Q: The target is a globin domain-containing protein from aphids (Aphididae), and the binder is a 94-residue minibinder.

Target sequence: MASSLSPLQISQLRDSWSVLAQDPTKLASALVIRLFKENPEYQSLFKRLKNLSMDELASNPQFISHASKVGAALGSTIDHLDKPEELETILTNLGIKHKKYGLTPKHFQVIGNVLVSMIAEAIGDSDPELLDLWKSSLSSVLNIVIAACNN

Starting binder: SEELRLALLKHRARTAARDARIYLAAARRSGEVSGEDTRALADLVGKLQRIAANPGDPSAPDEHRKAKERFRKVRERIASPGFEKLLQEEVAKA

Folding the sequences together gives this model.
């Protein structure tokens, strides 16, 4: 997966990531809020968050703490693109951990689709090559997480 | 948001200009890259730098897409094992 990325491809991903995630918690908050808006049943997986409106979520300390961890995990993935063995270990552990919390491969696929949509909106029509690179790279990352999550 | 879109386009154009400059440096060292392709790389550096300087120009997204496509075609024409070695040397200097 990551071993198929050239140094220039990794640089392109890291450079665009630096703009997309200048504030990783803010990016991750937007991702999770959009996930819940588009898939309301996913909010029910979070017992402490399930009854909050989107406005209440945005300021809720437990939501912000979770979003911070999501942002950090995404950043760690980007940071390890040039270290494919370490990246695979990190992603495998992430999948195993979330399986214990009841997340399924379908949950991760939907989360991945939402993230791709957000990136596609930021790129628009200006750079099809970069968008394709993001799509293929995220698909490869998701496959590892999903494999570890699968029974 | 419009602010994020402009920031991303600016950054992508700067990155593409940097990449094109690396290719240009390697092309100037190669005896096998045509003068036309060398001039095309120089033109791409300039165009991508201008896009980065004014990402808010209404034509900038289309011009960026076209410049990136032209750059891809030049890369395909000049690709070779010998050129790749020169390219790697220029990347290491950057």
């Amino acid at each position: 997966m990551a071993s198929s990325l050239s140094p220039l491809q990794i640089s392109q991903l890291r450079d665009s990531w630096s703009v997309l995630a200048q504030d990783p918690t803010k990016l991750a908050s937007a991702l999770v809020i959009r996930l819940f808006k588009e898939n309301p049943e996913y909010q029910s997986l979070f017992k402490r968050l399930k009854n909050l409106s989107m406005d209440e979520l945005a300021s809720n300390p437990q939501f912000i703490s979770h979003a911070s961890k999501v942002g950090a995990a995404l950043g760690s993935t980007i940071d390890h693109l040039d270290k494919p063995e370490e990246l695979e270990t990190i992603l495998t552990n992430l999948g195993i951990k979330h399986k214990k919390y009841g997340l399924t491969p379908k949950h991760f696929q939907v989360i991945g689709n939402v993230l791709v949509s957000m990136i596609a909106e930021a790129i628009g029509d200006s750079d099809p090559e970069l968008l394709d690179l993001w799509k293929s790279s995220l698909s490869s990352v998701l496959n590892i997480v999903i494999a570890a999550c699968n029974n | 948001s419009e602010e994020l879109r402009l920031a991303l386009l600016k950054h992508r154009a700067r990155t593409a200009a940097r990449d094109a400059r690396i290719y240009l440096a390697a092309a100037r060292r190669s005896g096998e890259v045509s003068g036309e392709d060398t001039r095309a790389l120089a033109d791409l550096v300039g165009k991508l730098q201008r896009i980065a300087a004014n990402p808010g120009d209404p034509s900038a997204p289309d011009e960026h897409r076209k410049a990136k496509e032209r750059f891809r075609k030049v890369r395909e024409r000049i690709a070779s094992p010998g050129f790749e070695k020169l390219l790697q040397e220029e990347v290491a200097k950057a």

Where do they meet?

A: The target's site combines a hydrophobic patch on its helices, including Val19, Leu20, Ala122 and Ile123, with nearby Asp15 and an acidic loop, Asp125 to Asp127. The binder faces it mainly with helices 1 and 3. Nothing here is measured: the structures and all effects on binding are computed predictions.

Q: What does p.Pro61Tyr do in the binder's helix 3?

A: Predicted affinity falls sharply. Pro61 rests against target Ser126, whereas the variant has no reliable docked position. A bulky ring may fit poorly beside the loop.

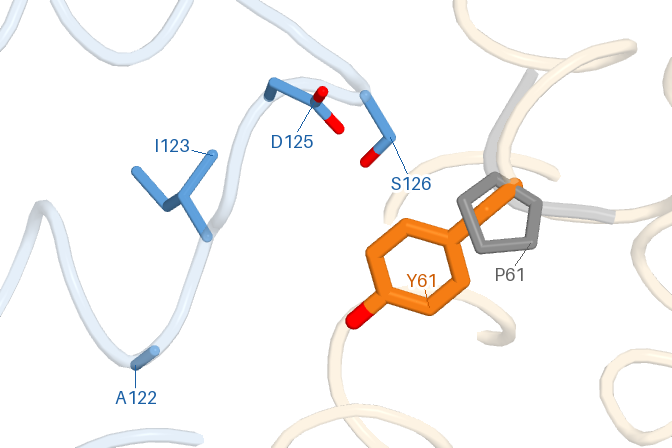
Binder p.Pro61Tyr near target Asp125 and Ser126, with the old side chain gray, the new one orange and target residues blue. In every panel, a dashed line is a polar contact in that particular model; the text follows the consensus of the predictions, so the two can differ.

Q: And p.Leu8Trp/p.Arg18Asn, both in helix 1?

A: The pair is predicted to impair binding severely. Binder Leu8 nestles among target Ser16, Val19, Ala122 and Ile123, while Arg18 has no stable partner. The variant cannot be placed with confidence. Crowding by tryptophan is plausible, but the two effects are not separated.

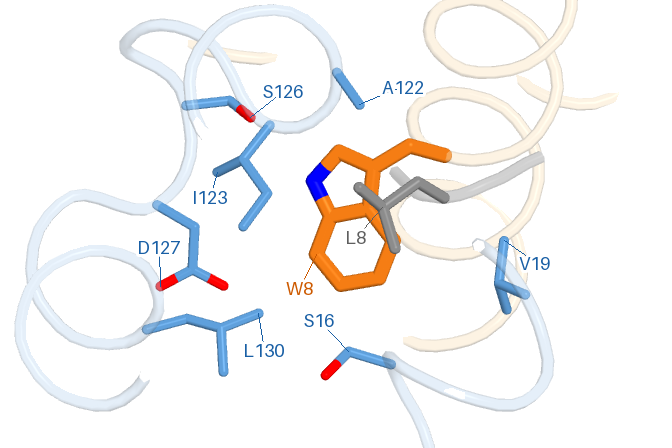
Binder p.Leu8Trp among target Ser16, Val19, Ala122 and Ile123.

Q: What about p.Leu8Phe/p.Arg75Glu?

A: This is predicted to be very harmful, and the binding geometry becomes uncertain. Binder Arg75, in helix 3, has no lasting target contact in the baseline, so suspicion falls on the ring replacing Leu8, though either mutation could contribute.

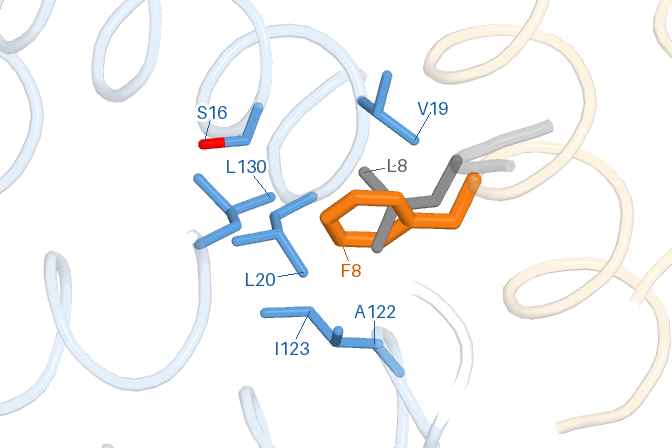
Binder p.Leu8Phe among target Val19, Leu20, Ala122 and Ile123.

Q: How does p.Arg18Tyr fare?

A: Predicted affinity rises, and this variant becomes the baseline. Neither side chain touches the target consistently from this helix 1 position, so the contacts do not explain the gain.

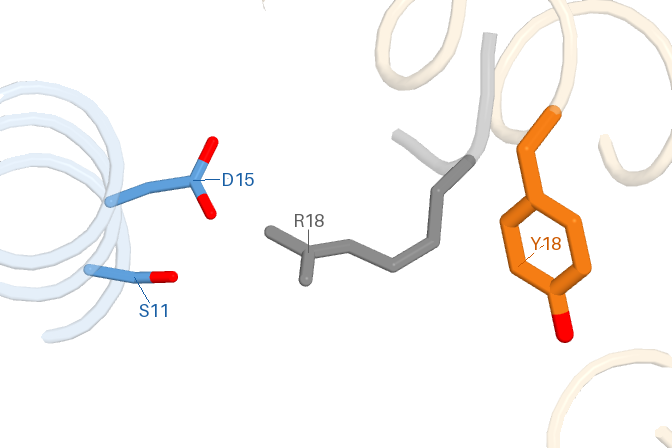
Binder p.Arg18Tyr with target Ser11 and Asp15.

Q: What happens with p.Arg5Gln/p.Tyr18Ala in helix 1?

A: Predicted affinity falls steeply. Gln5 lies against target Ala122 as arginine does, and Ala18, like tyrosine, has no regular partner. The variant gives up the favorable Tyr18, but the contacts do not show how the blame divides.

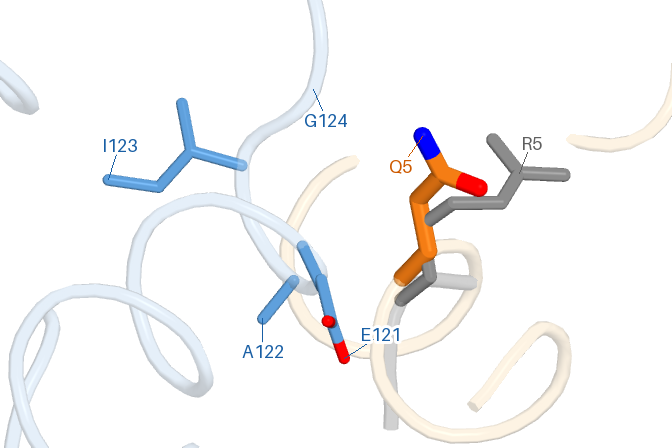
Binder p.Arg5Gln near target Glu121, Ala122 and Ile123.

Q: And p.Arg5Tyr alone?

A: It is predicted to impair binding greatly, although tyrosine keeps the contact with target Ala122 and adds Ile123. Touching more residues need not help. Arginine's positive charge may suit this acidic surface, even without a salt bridge.

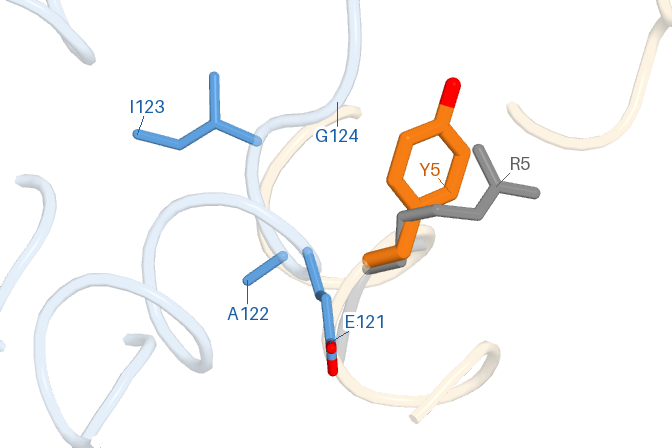
Binder p.Arg5Tyr near target Glu121, Ala122 and Ile123.

Q: What about p.Arg5Asn?

A: It is predicted to be very harmful. Where arginine reaches target Ala122, the shorter, neutral asparagine yields no dependable complex. Arginine's length, charge or both may matter.

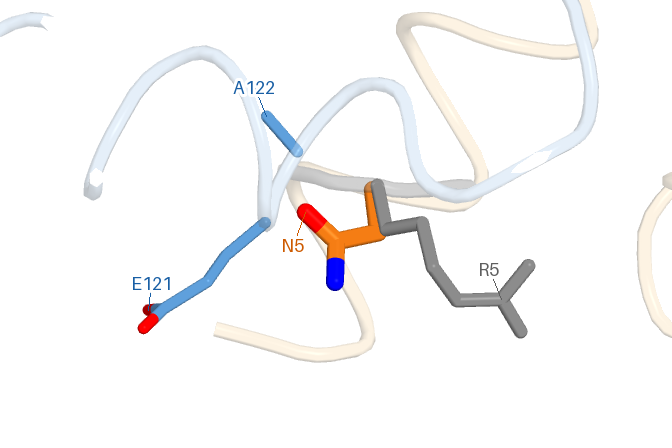
Binder p.Arg5Asn, laid onto the baseline's pose, near target Glu121 and Ala122.

Q: What does p.Leu8Tyr do?

A: Predicted affinity falls a long way, and the binder's placement is uncertain. Here an aromatic at binder position 8 is the only change, suggesting that leucine's niche between target Val19, Ala122 and Ile123 accommodates a broad, rigid ring poorly.

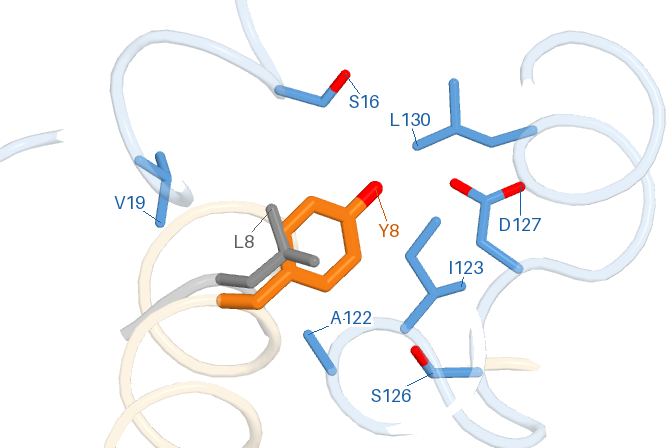
Binder p.Leu8Tyr among target Ser16, Val19, Ala122 and Ile123.

Q: And p.Leu8Met?

A: It is predicted to improve binding and joins Tyr18 in the baseline. Methionine keeps leucine's contacts with target Ser16, Val19 and Ala122, and trades Ile123 for Leu20. Its unbranched, flexible chain probably follows this hydrophobic surface better than leucine or a ring can.

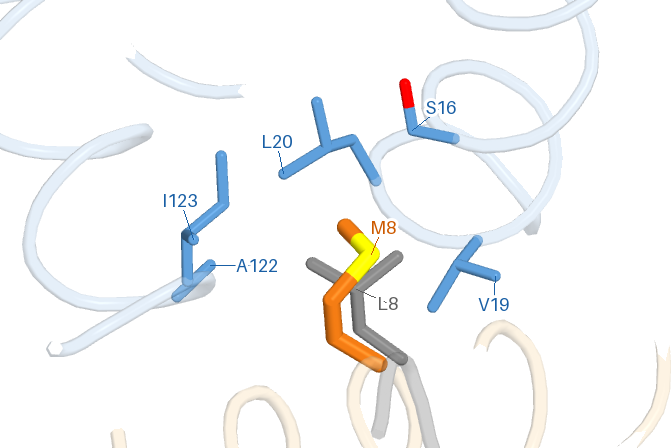
Binder p.Leu8Met among target Val19, Leu20, Ala122 and Ile123.

Q: How about p.Leu4Ala, one helical turn away?

A: That is predicted to be harmful. Binder Leu4 covers target Val19, Leu20 and Ala122, while alanine only grazes Ala122. Binder Met8 picks up target Ile123, apparently too little to replace the lost hydrophobic cover.

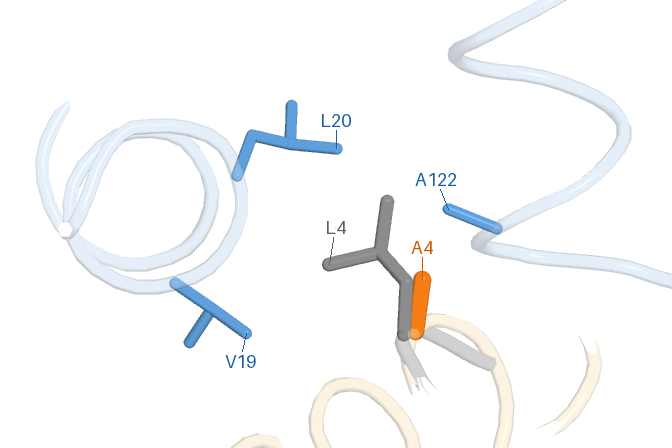
Binder p.Leu4Ala beside target Val19, Leu20 and Ala122.

Q: What comes of p.Pro61Lys?

A: Predicted affinity falls sharply. Lysine still meets target Ser126, and binder Met8 gains target Ile123, but binder Asp62 now sits near target Asp125. Repulsion between those acids may contribute, as may losing proline's constraint on the backbone.

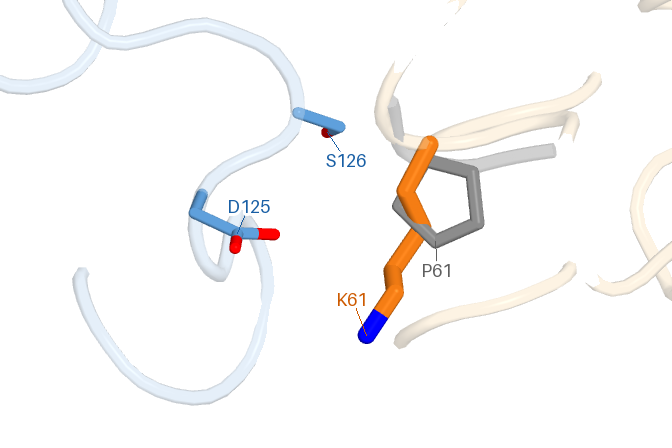
Binder p.Pro61Lys beside target Asp125 and Ser126.

Q: And the opposite charge, p.Pro61Glu?

A: It is predicted to impair binding, though less severely. Glutamate lies against target Asp125 and Ser126, and binder His64 adds packing with Ser126, but the new negative charge is close to Asp125's. Since aromatic, basic and acidic replacements all lose, proline's compact, rigid shape is probably what counts.

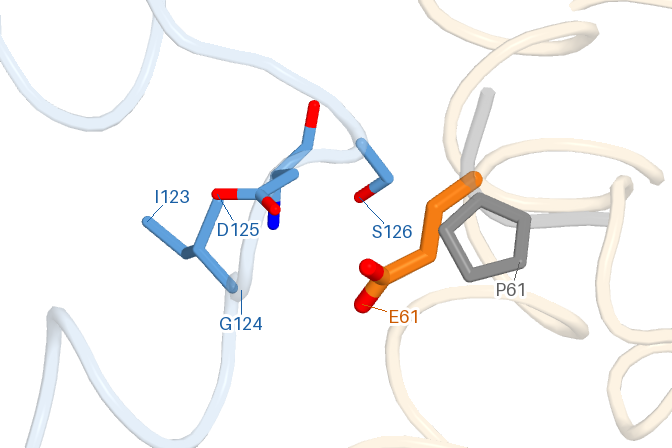
Binder p.Pro61Glu beside target Asp125 and Ser126.

Q: What does p.Arg72Ser do, farther along helix 3?

A: It is predicted to be harmless, with no clear gain, so the baseline keeps Arg72. Arginine only brushes target Glu129 and serine makes no consistent contact, so there seems little to lose.

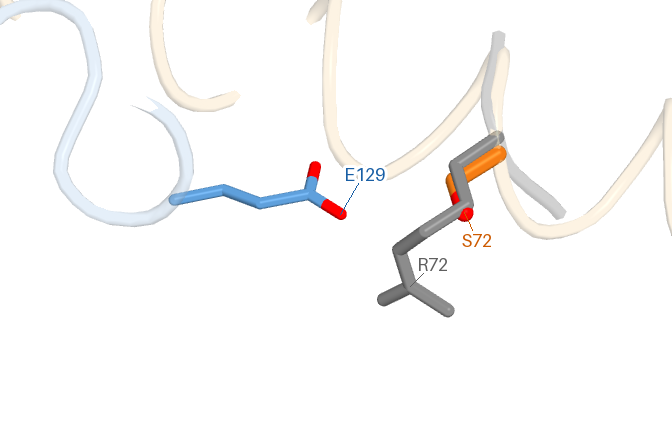
Binder p.Arg72Ser with target Glu129.

Q: What about p.Leu9Ala/p.Thr15Ile in helix 1?

A: Together they are predicted to be very harmful, leaving no trustworthy arrangement of the two proteins. In the baseline, Leu9 just skims target Ser126, while Thr15 hydrogen-bonds to target Asp15. Isoleucine lacks the hydroxyl for that bond, a plausible cause, though neither mutation is tested alone.

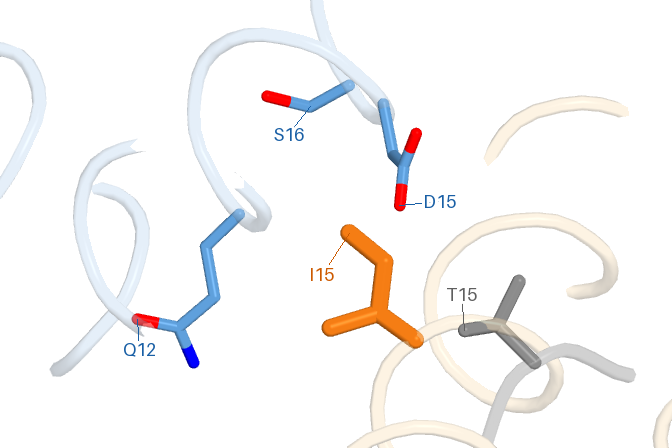
Binder p.Thr15Ile near target Gln12, Asp15 and Ser16.

Q: How does p.Arg12Glu fare in the same helix?

A: Predicted affinity falls steeply. Binder Arg12 forms salt bridges with target Asp15 and Asp127 and leans on Leu130. Glutamate keeps the Leu130 contact but loses both bridges and probably repels Asp127. Binder His11 also shifts its hydrogen bond to the backbone of target Asp15.

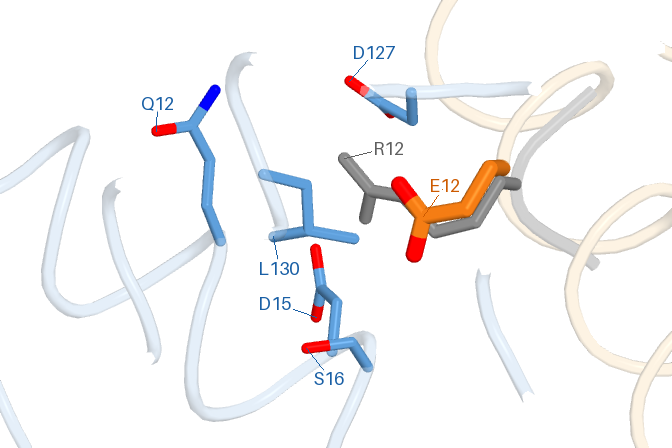
Binder p.Arg12Glu near target Asp15, Asp127 and Leu130.

Q: And p.His11Gln/p.Arg12Met?

A: The pair is predicted to improve binding greatly and becomes the baseline. Gln11 stays against target Asp15 and Val19, without histidine's hydrogen bond. Met12 gives up the salt bridges and lies across target Ile123, Asp127 and Leu130. Nearby, binder Met8 gains target Ile123, and binder Thr15 settles against target Gln12 and Asp15. Target Ser126 loses its contact with binder Pro61 and its backbone hydrogen bond with binder His64. Closer packing along helix 1 may outweigh the lost polar bonds, but neither mutation can take the credit alone.

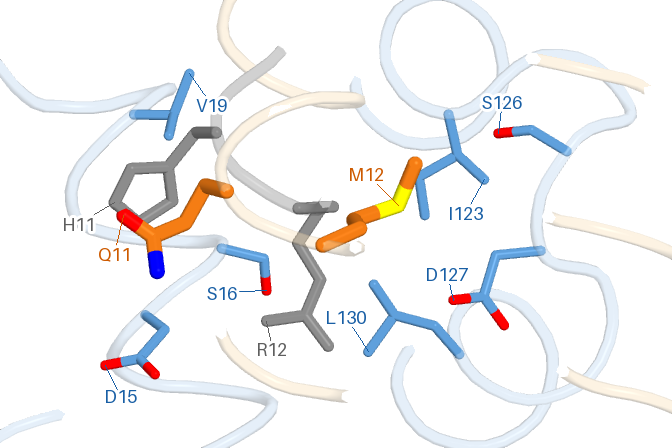
Binder p.His11Gln/p.Arg12Met near target Asp15, Val19, Ile123, Asp127 and Leu130.

Q: Which design is best overall?

A: The one carrying p.Leu8Met/p.His11Gln/p.Arg12Met/p.Arg18Tyr. Its predicted affinity is far above the starting binder's, and its interface is modelled with confidence.

Final binder: SEELRLAMLKQMARTAAYDARIYLAAARRSGEVSGEDTRALADLVGKLQRIAANPGDPSAPDEHRKAKERFRKVRERIASPGFEKLLQEEVAKA

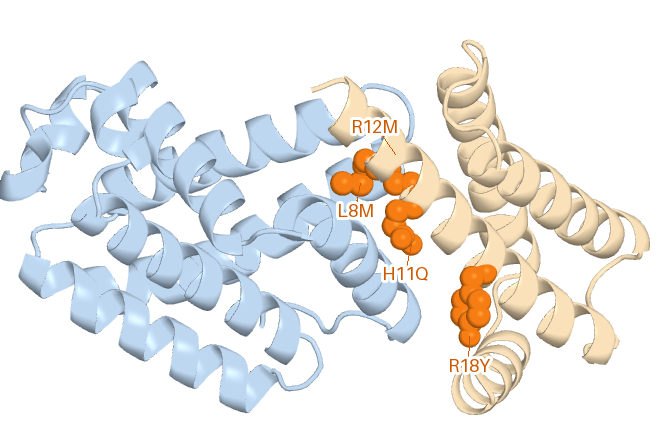
The whole final complex, with the target pale blue, the binder pale orange and side chains that differ from the start as orange spheres.

Q: What does this target want from a binder?

A: The predictions favor hydrophobic, nonaromatic side chains along helix 1: binder Leu4, Met8 and Met12 cover target Val19, Leu20, Ala122, Ile123 and Leu130. Met12 is supported only in combination with Gln11.

Polar contacts surround that core. Binder Thr15 hydrogen-bonds to target Asp15, while binder His64, Arg65, Lys68 and Arg75 engage the target from Ser126 to Glu129, with the last two supplying salt bridges. Binder Asp19, Tyr23 and Val91 also touch target Leu8. None of these is tested singly. The predictions also favor binder Arg5, Tyr18 and Pro61, for reasons the contacts do not settle.

On the binder, they argue against aromatic rings at position 8, shrinking Leu4 to alanine, and acidic side chains at positions 12 or 61, which face the target's acidic loop.